# Side-chain substitutions in a minibinder for a bacterial ACT domain

The binder covered two β-strands on its target, a bacterial ACT domain-containing protein, along with a nearby helix and loop. This surface offered exposed backbone, hydrophobic side chains and scattered polar groups. All structures and binding effects described here were computed, not measured in a laboratory.

Target sequence: MNTAYQLTIPVENQPGRLAEVSGILAKEKFNIRAITISSFGSSGFLNIMVDDPKLAHKVLEKEGIKTQLKEVIAVIIDDRPGGMDKLIQYLANEKINIENAYGFVLESHKTAVIVLDVSHIDATRRILEEKGFKTLGTESLATIEPFHYLKY

Starting binder, 63 residues: SERAERLIAELERGGARVWVLPQQKKLFVNMPLRKAEALAELYEELAEEYYREGYVVTLGIYS

The predicted pose of the binder on its target:
Amino acid sequence: MNTAYQLTIPVENQPGRLAEVSGILAKEKFNIRAITISSFGSSGFLNIMVDDPKLAHKVLEKEGIKTQLKEVIAVIIDDRPGGMDKLIQYLANEKINIENAYGFVLESHKTAVIVLDVSHIDATRRILEEKGFKTLGTESLATIEPFHYLKY
Amino acid sequence: SERAERLIAELERGGARVWVLPQQKKLFVNMPLRKAEALAELYEELAEEYYREGYVVTLGIYS
Repeated sequence: MNTAYQLTIPVENQPGRLAEVSGILAKEKFNIRAITISSFGSSGFLNIMVDDPKLAHKVLEKEGIKTQLKEVIAVIIDDRPGGMDKLIQYLANEKINIENAYGFVLESHKTAVIVLDVSHIDATRRILEEKGFKTLGTESLATIEPFHYLKY
Repeated sequence: SERAERLIAELERGGARVWVLPQQKKLFVNMPLRKAEALAELYEELAEEYYREGYVVTLGIYS
């Protein structure tokens, strides 16, 4: 099972916090794959998927930005209509609390990734394993262009 | 709910992906960065409707 991480940053209705964080990450040359914003009441979270989350976590903490390095599950699925929805609904029916779910296409009409931020990582991994799903680690998510060396 | 269904269809035609989990009261809307400005008003209308019903609403933007 591959381990993936995201950055989770609490926010307090601060519209400038996203710009501040993304600016720091851009200055330090991190590759941002996705950003999510969750809102409830006057509170919320920024979740950021980057190529090197452990280093990004250290950089943001040094800048005084309270950041959680949070484990998530990145699942490879077919990029077909309804594929992501079926997985999300299946996990919800298994009573897995889904804090966040976001997806992006790796190869159009062939392969997509869904990132799952869930309350019960180990239980979710077991369910996905039983169903035969494959997962990616953070480094693979950031650099998904296979290099092939062909000889002969 | 009918208005919400119309808004979801319009968002998806514009390139967003939408998931509704009624039992967990979660709404997820994902869209590519290049579409975010064009879809912002539709997203805000959908989000407000679900927020009034006690949903946690999450917007995801990807590159």

The binder's first strand lay against the target helix around Ile88, its second crossed target residues 97–102, and its third paired with target residues 33–39. Each candidate was made from, and compared with, the best design so far.

## Phe28Ala and Gly60Glu

The calculation strongly disfavored Phe28Ala with Gly60Glu. On the binder's second strand, Phe28 had rested against target Ile98, Glu99 and Asn100, while third-strand Gly60 had grazed target Ile35 and Thr36. The candidate had no reliable placement. Losing the ring or adding a charged side chain could have been responsible.

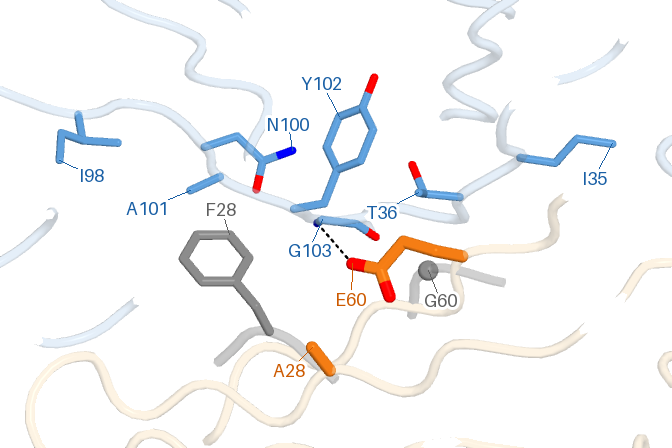
Phe28Ala and Gly60Glu near target Ile35, Thr36, Ile98 and Asn100, with old side chains gray, new ones orange and target residues blue. Here and below, any dashes link polar atoms that lie close in one sampled model; only those that persist from model to model count as bonds in the text.

## Arg17Phe and Leu21Ile

Arg17Phe with Leu21Ile, both on the first strand, was predicted to stabilize the complex. Arg17 had formed a salt bridge with target Asp79 and touched Met84; Phe17 instead met target Gly103, Ala112 and Ile114. Ile21 kept leucine's contacts with target Ile88 and Ile98 but lost Ala92. Binder Trp19 gained target Ala101, Tyr102 and Ile114, while binder residues 56–58 lost contacts. Better hydrophobic burial plausibly outweighed the losses, though neither substitution was tested alone. Both were carried forward.

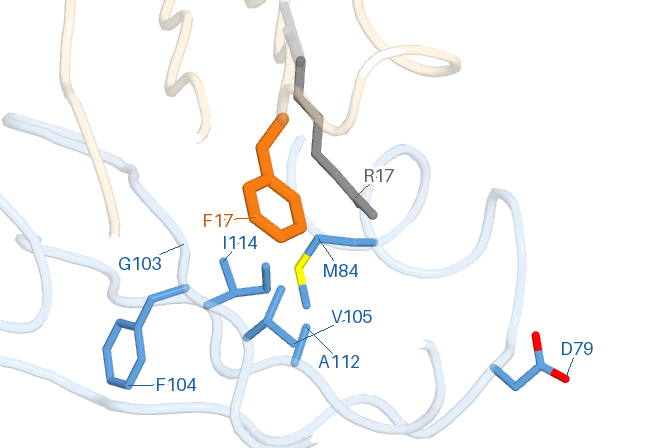
Arg17Phe among target Asp79, Met84, Gly103, Ala112 and Ile114.

## Lys26Arg

Lys26Arg was disfavored by the calculation. From the second strand, lysine had hydrogen-bonded to target Asn97 and the backbone of Ile98, whereas arginine only brushed Ile98 and Glu99. The charge was unchanged, so side-chain geometry probably mattered.

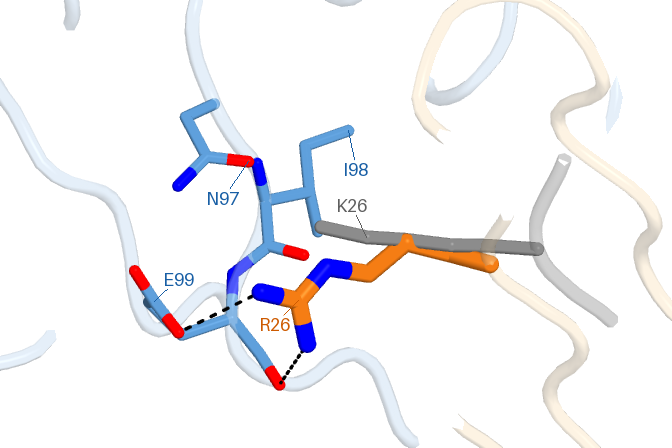
Lys26Arg beside target Asn97, Ile98 and Glu99.

## Gly60Arg

Gly60Arg was predicted to destabilize the complex severely. Glycine had made only light contact with target Ile35 and Thr36, and with arginine the binder found no dependable position. A long, charged side chain probably did not fit where the strands paired.

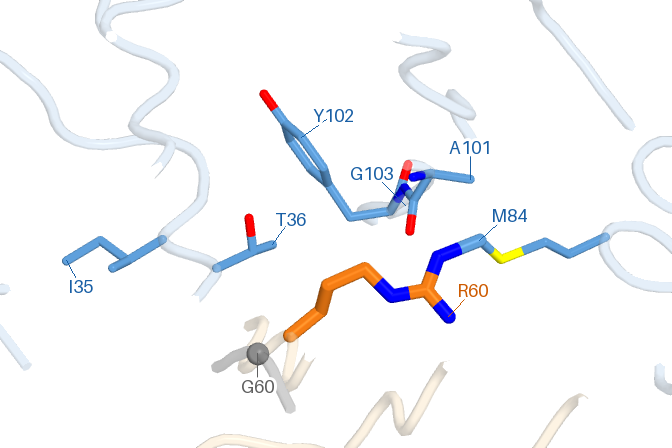
Gly60Arg near target Ile35, Thr36 and Tyr102.

## Arg34Glu

Arg34Glu left the prediction essentially unchanged and was not kept. Neither side chain in this binder loop made steady contact with the target, which may explain why reversing the charge mattered little. Elsewhere, binder residues 56–58 regained contacts while Phe17 and Gln23 lost some.

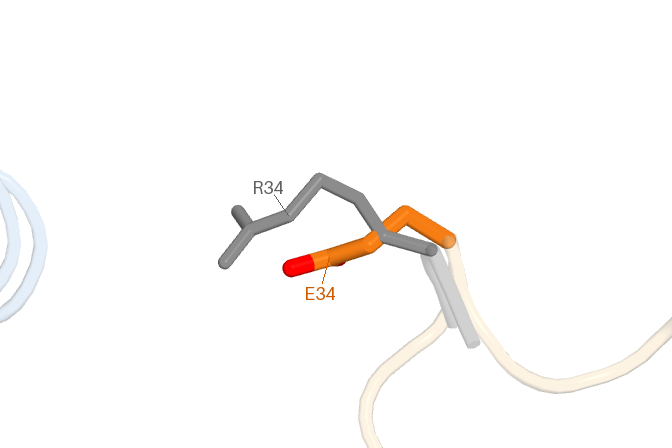
Arg34Glu, with no target residue close enough to be drawn.

## Gln24Asn and Asn30Tyr

Gln24Asn with Asn30Tyr was heavily disfavored. Gln24, in the loop between the binder's first two strands, had hydrogen-bonded to the backbone of target Ile96 and Ile98. Second-strand Asn30 had touched target Tyr102 and bonded to the backbone of Gly103. The new pose was uncertain; either shorter reach at 24 or added bulk at 30 might have been the cause.

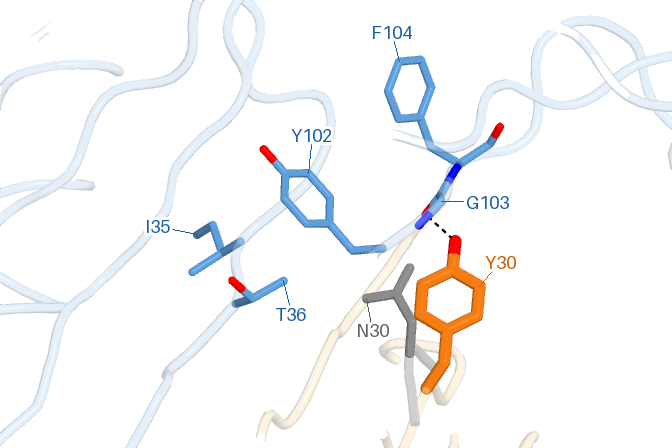
Asn30Tyr near target Tyr102, Gly103 and Phe104.

## Ile61Gln

The calculation strongly disfavored Ile61Gln. Third-strand Ile61 had shared a backbone hydrogen bond with target Ile35, and no convincing complex emerged with glutamine. Glutamine can make the same backbone bond, so the loss may have reflected isoleucine's hydrophobicity or its greater preference for strands.

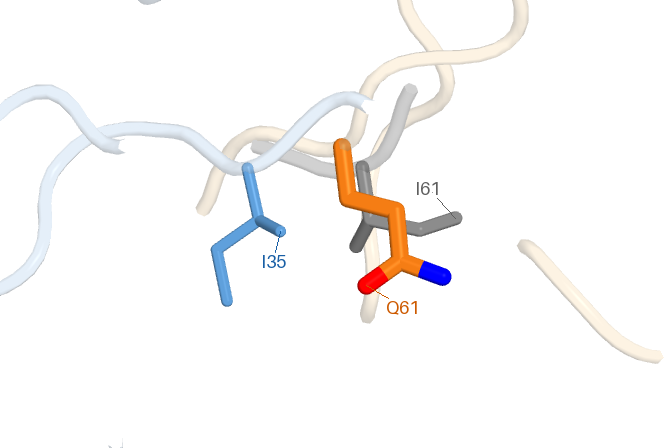
Ile61Gln, laid onto the earlier design's pose, beside target Ile35.

## Phe28His

Phe28His was predicted to destabilize the complex sharply. Phenylalanine had spanned target Ile98 through Ala101, but the histidine candidate could not be placed reliably. Aromatic character alone was apparently insufficient when the ring was smaller and more polar.

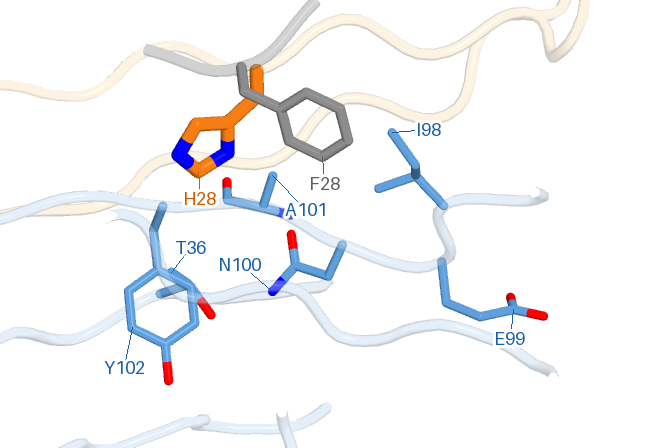
Phe28His against target Ile98, Glu99, Asn100 and Ala101.

## Lys26Phe

Lys26Phe was strongly disfavored, and its pose was unresolved. A phenyl ring could not replace lysine's hydrogen bonds to target Asn97 and Ile98. Together with the arginine result, this suggested a need for a donor of lysine's particular shape.

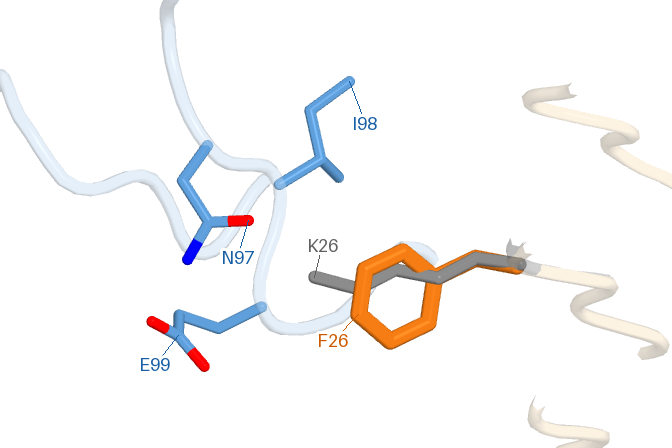
Lys26Phe, laid onto the earlier design's pose, near target Asn97, Ile98 and Glu99.

## Gln24His

With Gln24His, the calculation predicted a much less stable complex and gave no trustworthy placement. Histidine can donate hydrogen bonds, but its rigid ring probably could not engage the backbone of target Ile96 and Ile98 as glutamine's flexible amide had.

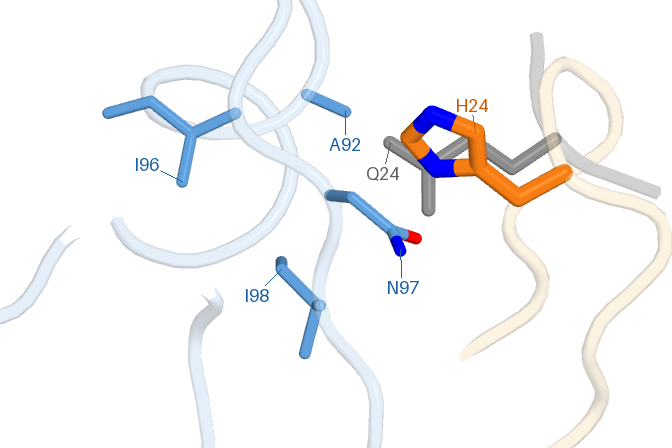
Gln24His near target Ile96, Asn97 and Ile98.

## Gln23Glu

Gln23Glu was disfavored by the calculation. This binder loop residue had hydrogen-bonded to Gln89 and Asn93 on the target helix and leaned on Ala92. Glutamate retained only a faint contact with Ala92, and binder Phe17 lost target Gly103 and Ile114. Exchanging an amide for a similarly sized carboxylate removed a donor and added charge, which likely cost the bonds.

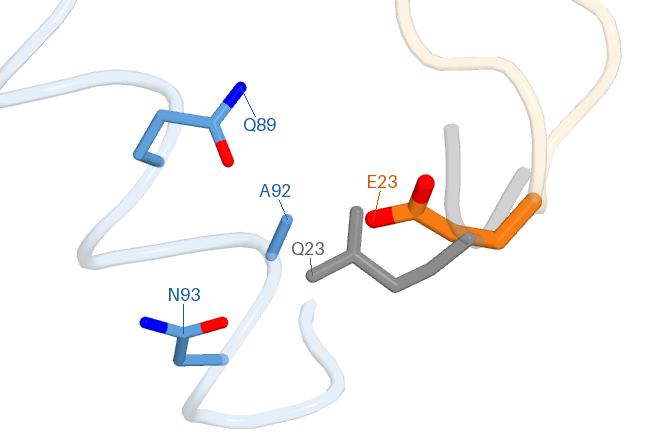
Gln23Glu facing target Gln89, Ala92 and Asn93.

## Leu59Val

Leu59Val was predicted to stabilize the complex and was carried forward. Both residues made the same backbone bond from the third strand to target Ile37. Elsewhere, binder Trp19 gained a hydrogen bond to target Asp85, Gln24 met target Asn97, and Thr58 met target Ser38. The contacts at 59 did not explain the gain, though β-branched valine may have steadied the strand.

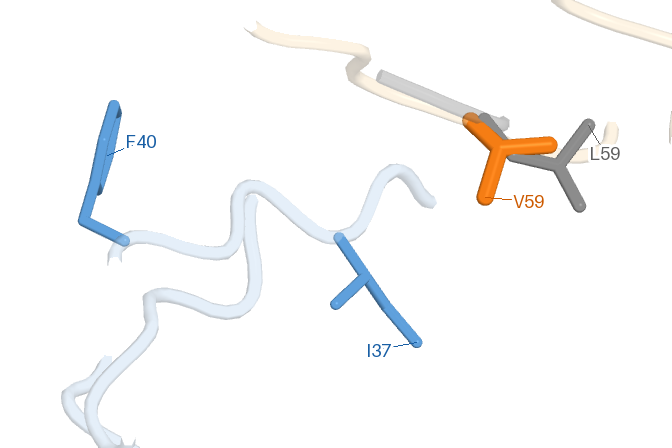
Leu59Val near target Ile37 and Phe40.

## Arg34Glu on the Val59 background

Arg34Glu was neither favored nor disfavored here, and was set aside. Once more, neither side chain engaged the target steadily, consistent with a loop position outside the interface.

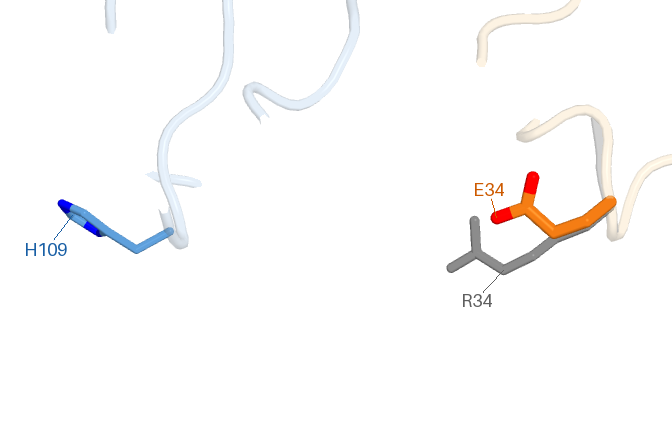
Arg34Glu with target His109 nearby.

## Ile21Gly and Gln24Ser

Combining Ile21Gly with Gln24Ser was strongly disfavored, leaving the pose in doubt. Glycine removed the side chain that had met target Ile88 and Ile98, and serine was probably too short for glutamine's bonds to the target loop. Their separate effects remained unknown.

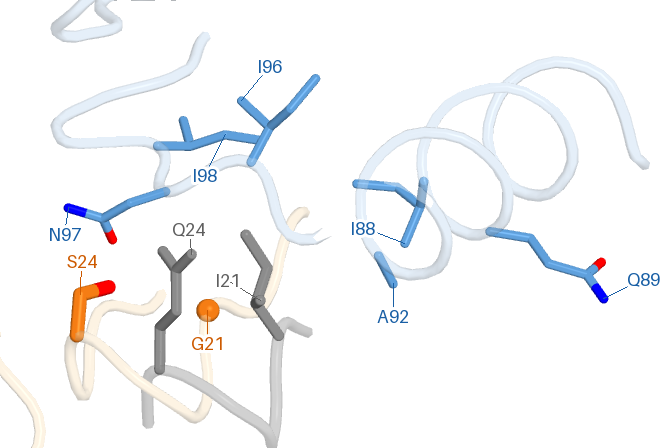
Ile21Gly and Gln24Ser near target Ile88, Ile96, Asn97 and Ile98.

## Trp19Phe

The calculation strongly favored Trp19Phe, which was carried forward. On the first strand, tryptophan had hydrogen-bonded to target Asp85 and contacted Ile88, Ala101, Tyr102 and Ile114. Phenylalanine gave up Asp85 but kept the others. The smaller, nonpolar ring probably fitted this largely hydrophobic site well enough to outweigh the lost bond.

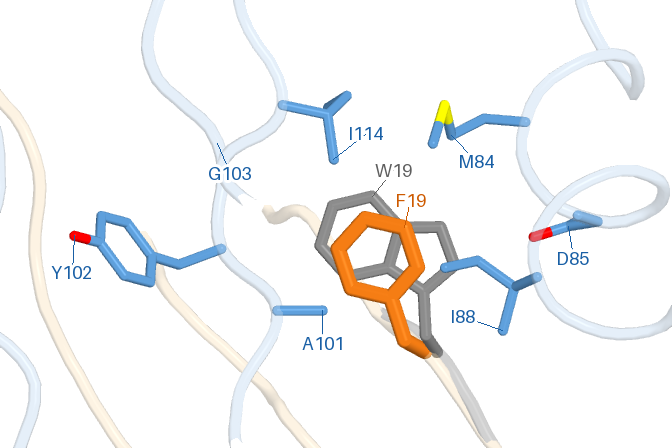
Trp19Phe among target Asp85, Ile88, Ala101, Tyr102 and Ile114.

## Phe17Arg and Pro22Arg

Phe17Arg with Pro22Arg was predicted to destabilize the complex greatly. Phe17 had covered target Gly103, Phe104, Val105, Ala112 and Ile114, whereas Arg17 only skimmed Met84. In the binder loop, Pro22 had grazed target Gln89, and Arg22 found no steady partner. Binder Phe19 also lost target Ala101, Tyr102 and Ile114. Disrupted aromatic packing was a likely cause, although losing proline's rigidity may have contributed.

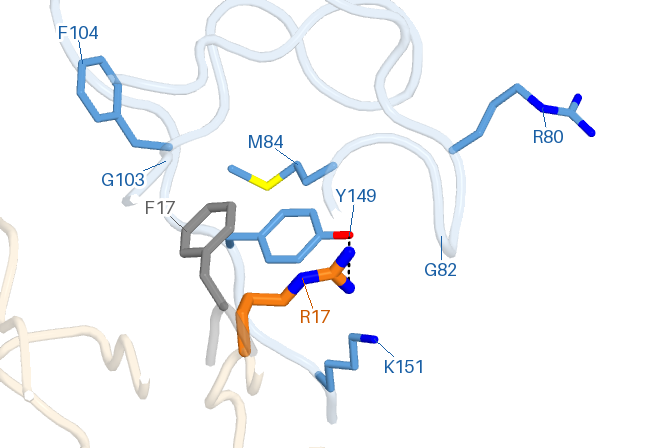
Phe17Arg near target Met84, Gly103 and Phe104.

## Phe17Arg and Phe28Trp

Phe17Arg with Phe28Trp was also strongly disfavored, and no credible pose was found. Arginine again replaced the ring on the hydrophobic patch, while tryptophan may have been too bulky over target Ile98 through Ala101. Either could have accounted for the result.

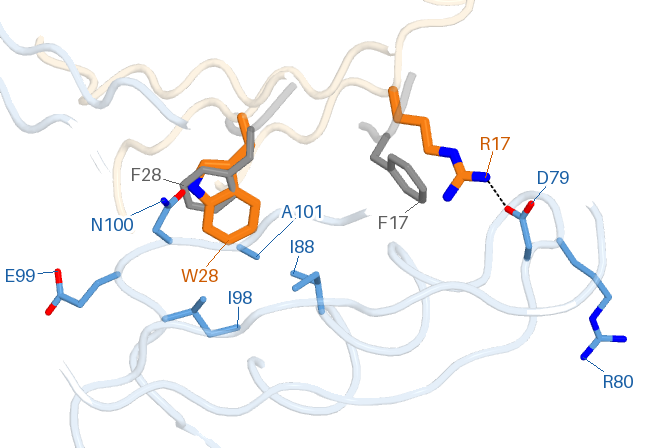
Phe17Arg and Phe28Trp near target Asp79, Arg80, Ile98 and Asn100.

## The resulting design

The best design overall carried Arg17Phe, Trp19Phe, Leu21Ile and Leu59Val. The calculation favored it strongly over the start and modelled its interface with confidence.

Final sequence: SERAERLIAELERGGAFVFVIPQQKKLFVNMPLRKAEALAELYEELAEEYYREGYVVTVGIYS

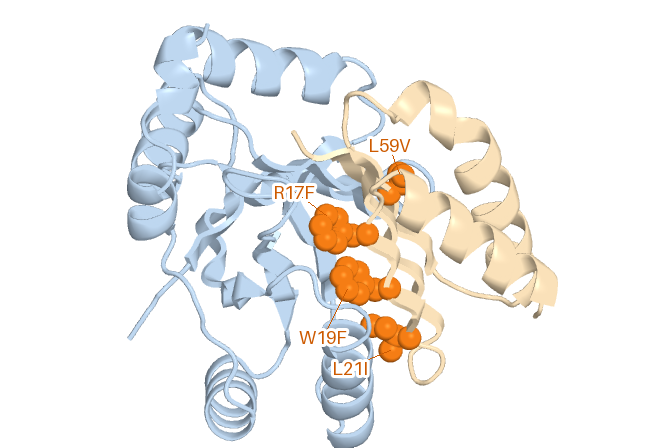
The final complex, with the target pale blue, the binder pale orange and side chains that differ from the start as orange spheres.

## What this target wanted from a binder

The predictions favored a hydrophobic first strand, with binder Phe17 and Phe19 covering the region around target Ile114, and Ile21 meeting target Ile88 and Ile98. On the second strand, phenylalanine at 28 outperformed histidine; alanine and tryptophan appeared only in disfavored pairs.

Beside these, the predictions favored precisely placed hydrogen-bond donors: binder Gln23 toward the target helix, and Gln24 and Lys26 toward the target loop. Asn30 reached the backbone of target Gly103, though it was never changed alone. Along the paired strand, β-branched Val59 and Ile61 were preferred, with glycine between them.

The calculations argued against long, charged side chains at binder position 60, glutamine at 61, an acid at 23 and, less conclusively, arginine at 17. Even similar-looking replacements for the donors were disfavored, whereas charge reversal at 34 made little predicted difference.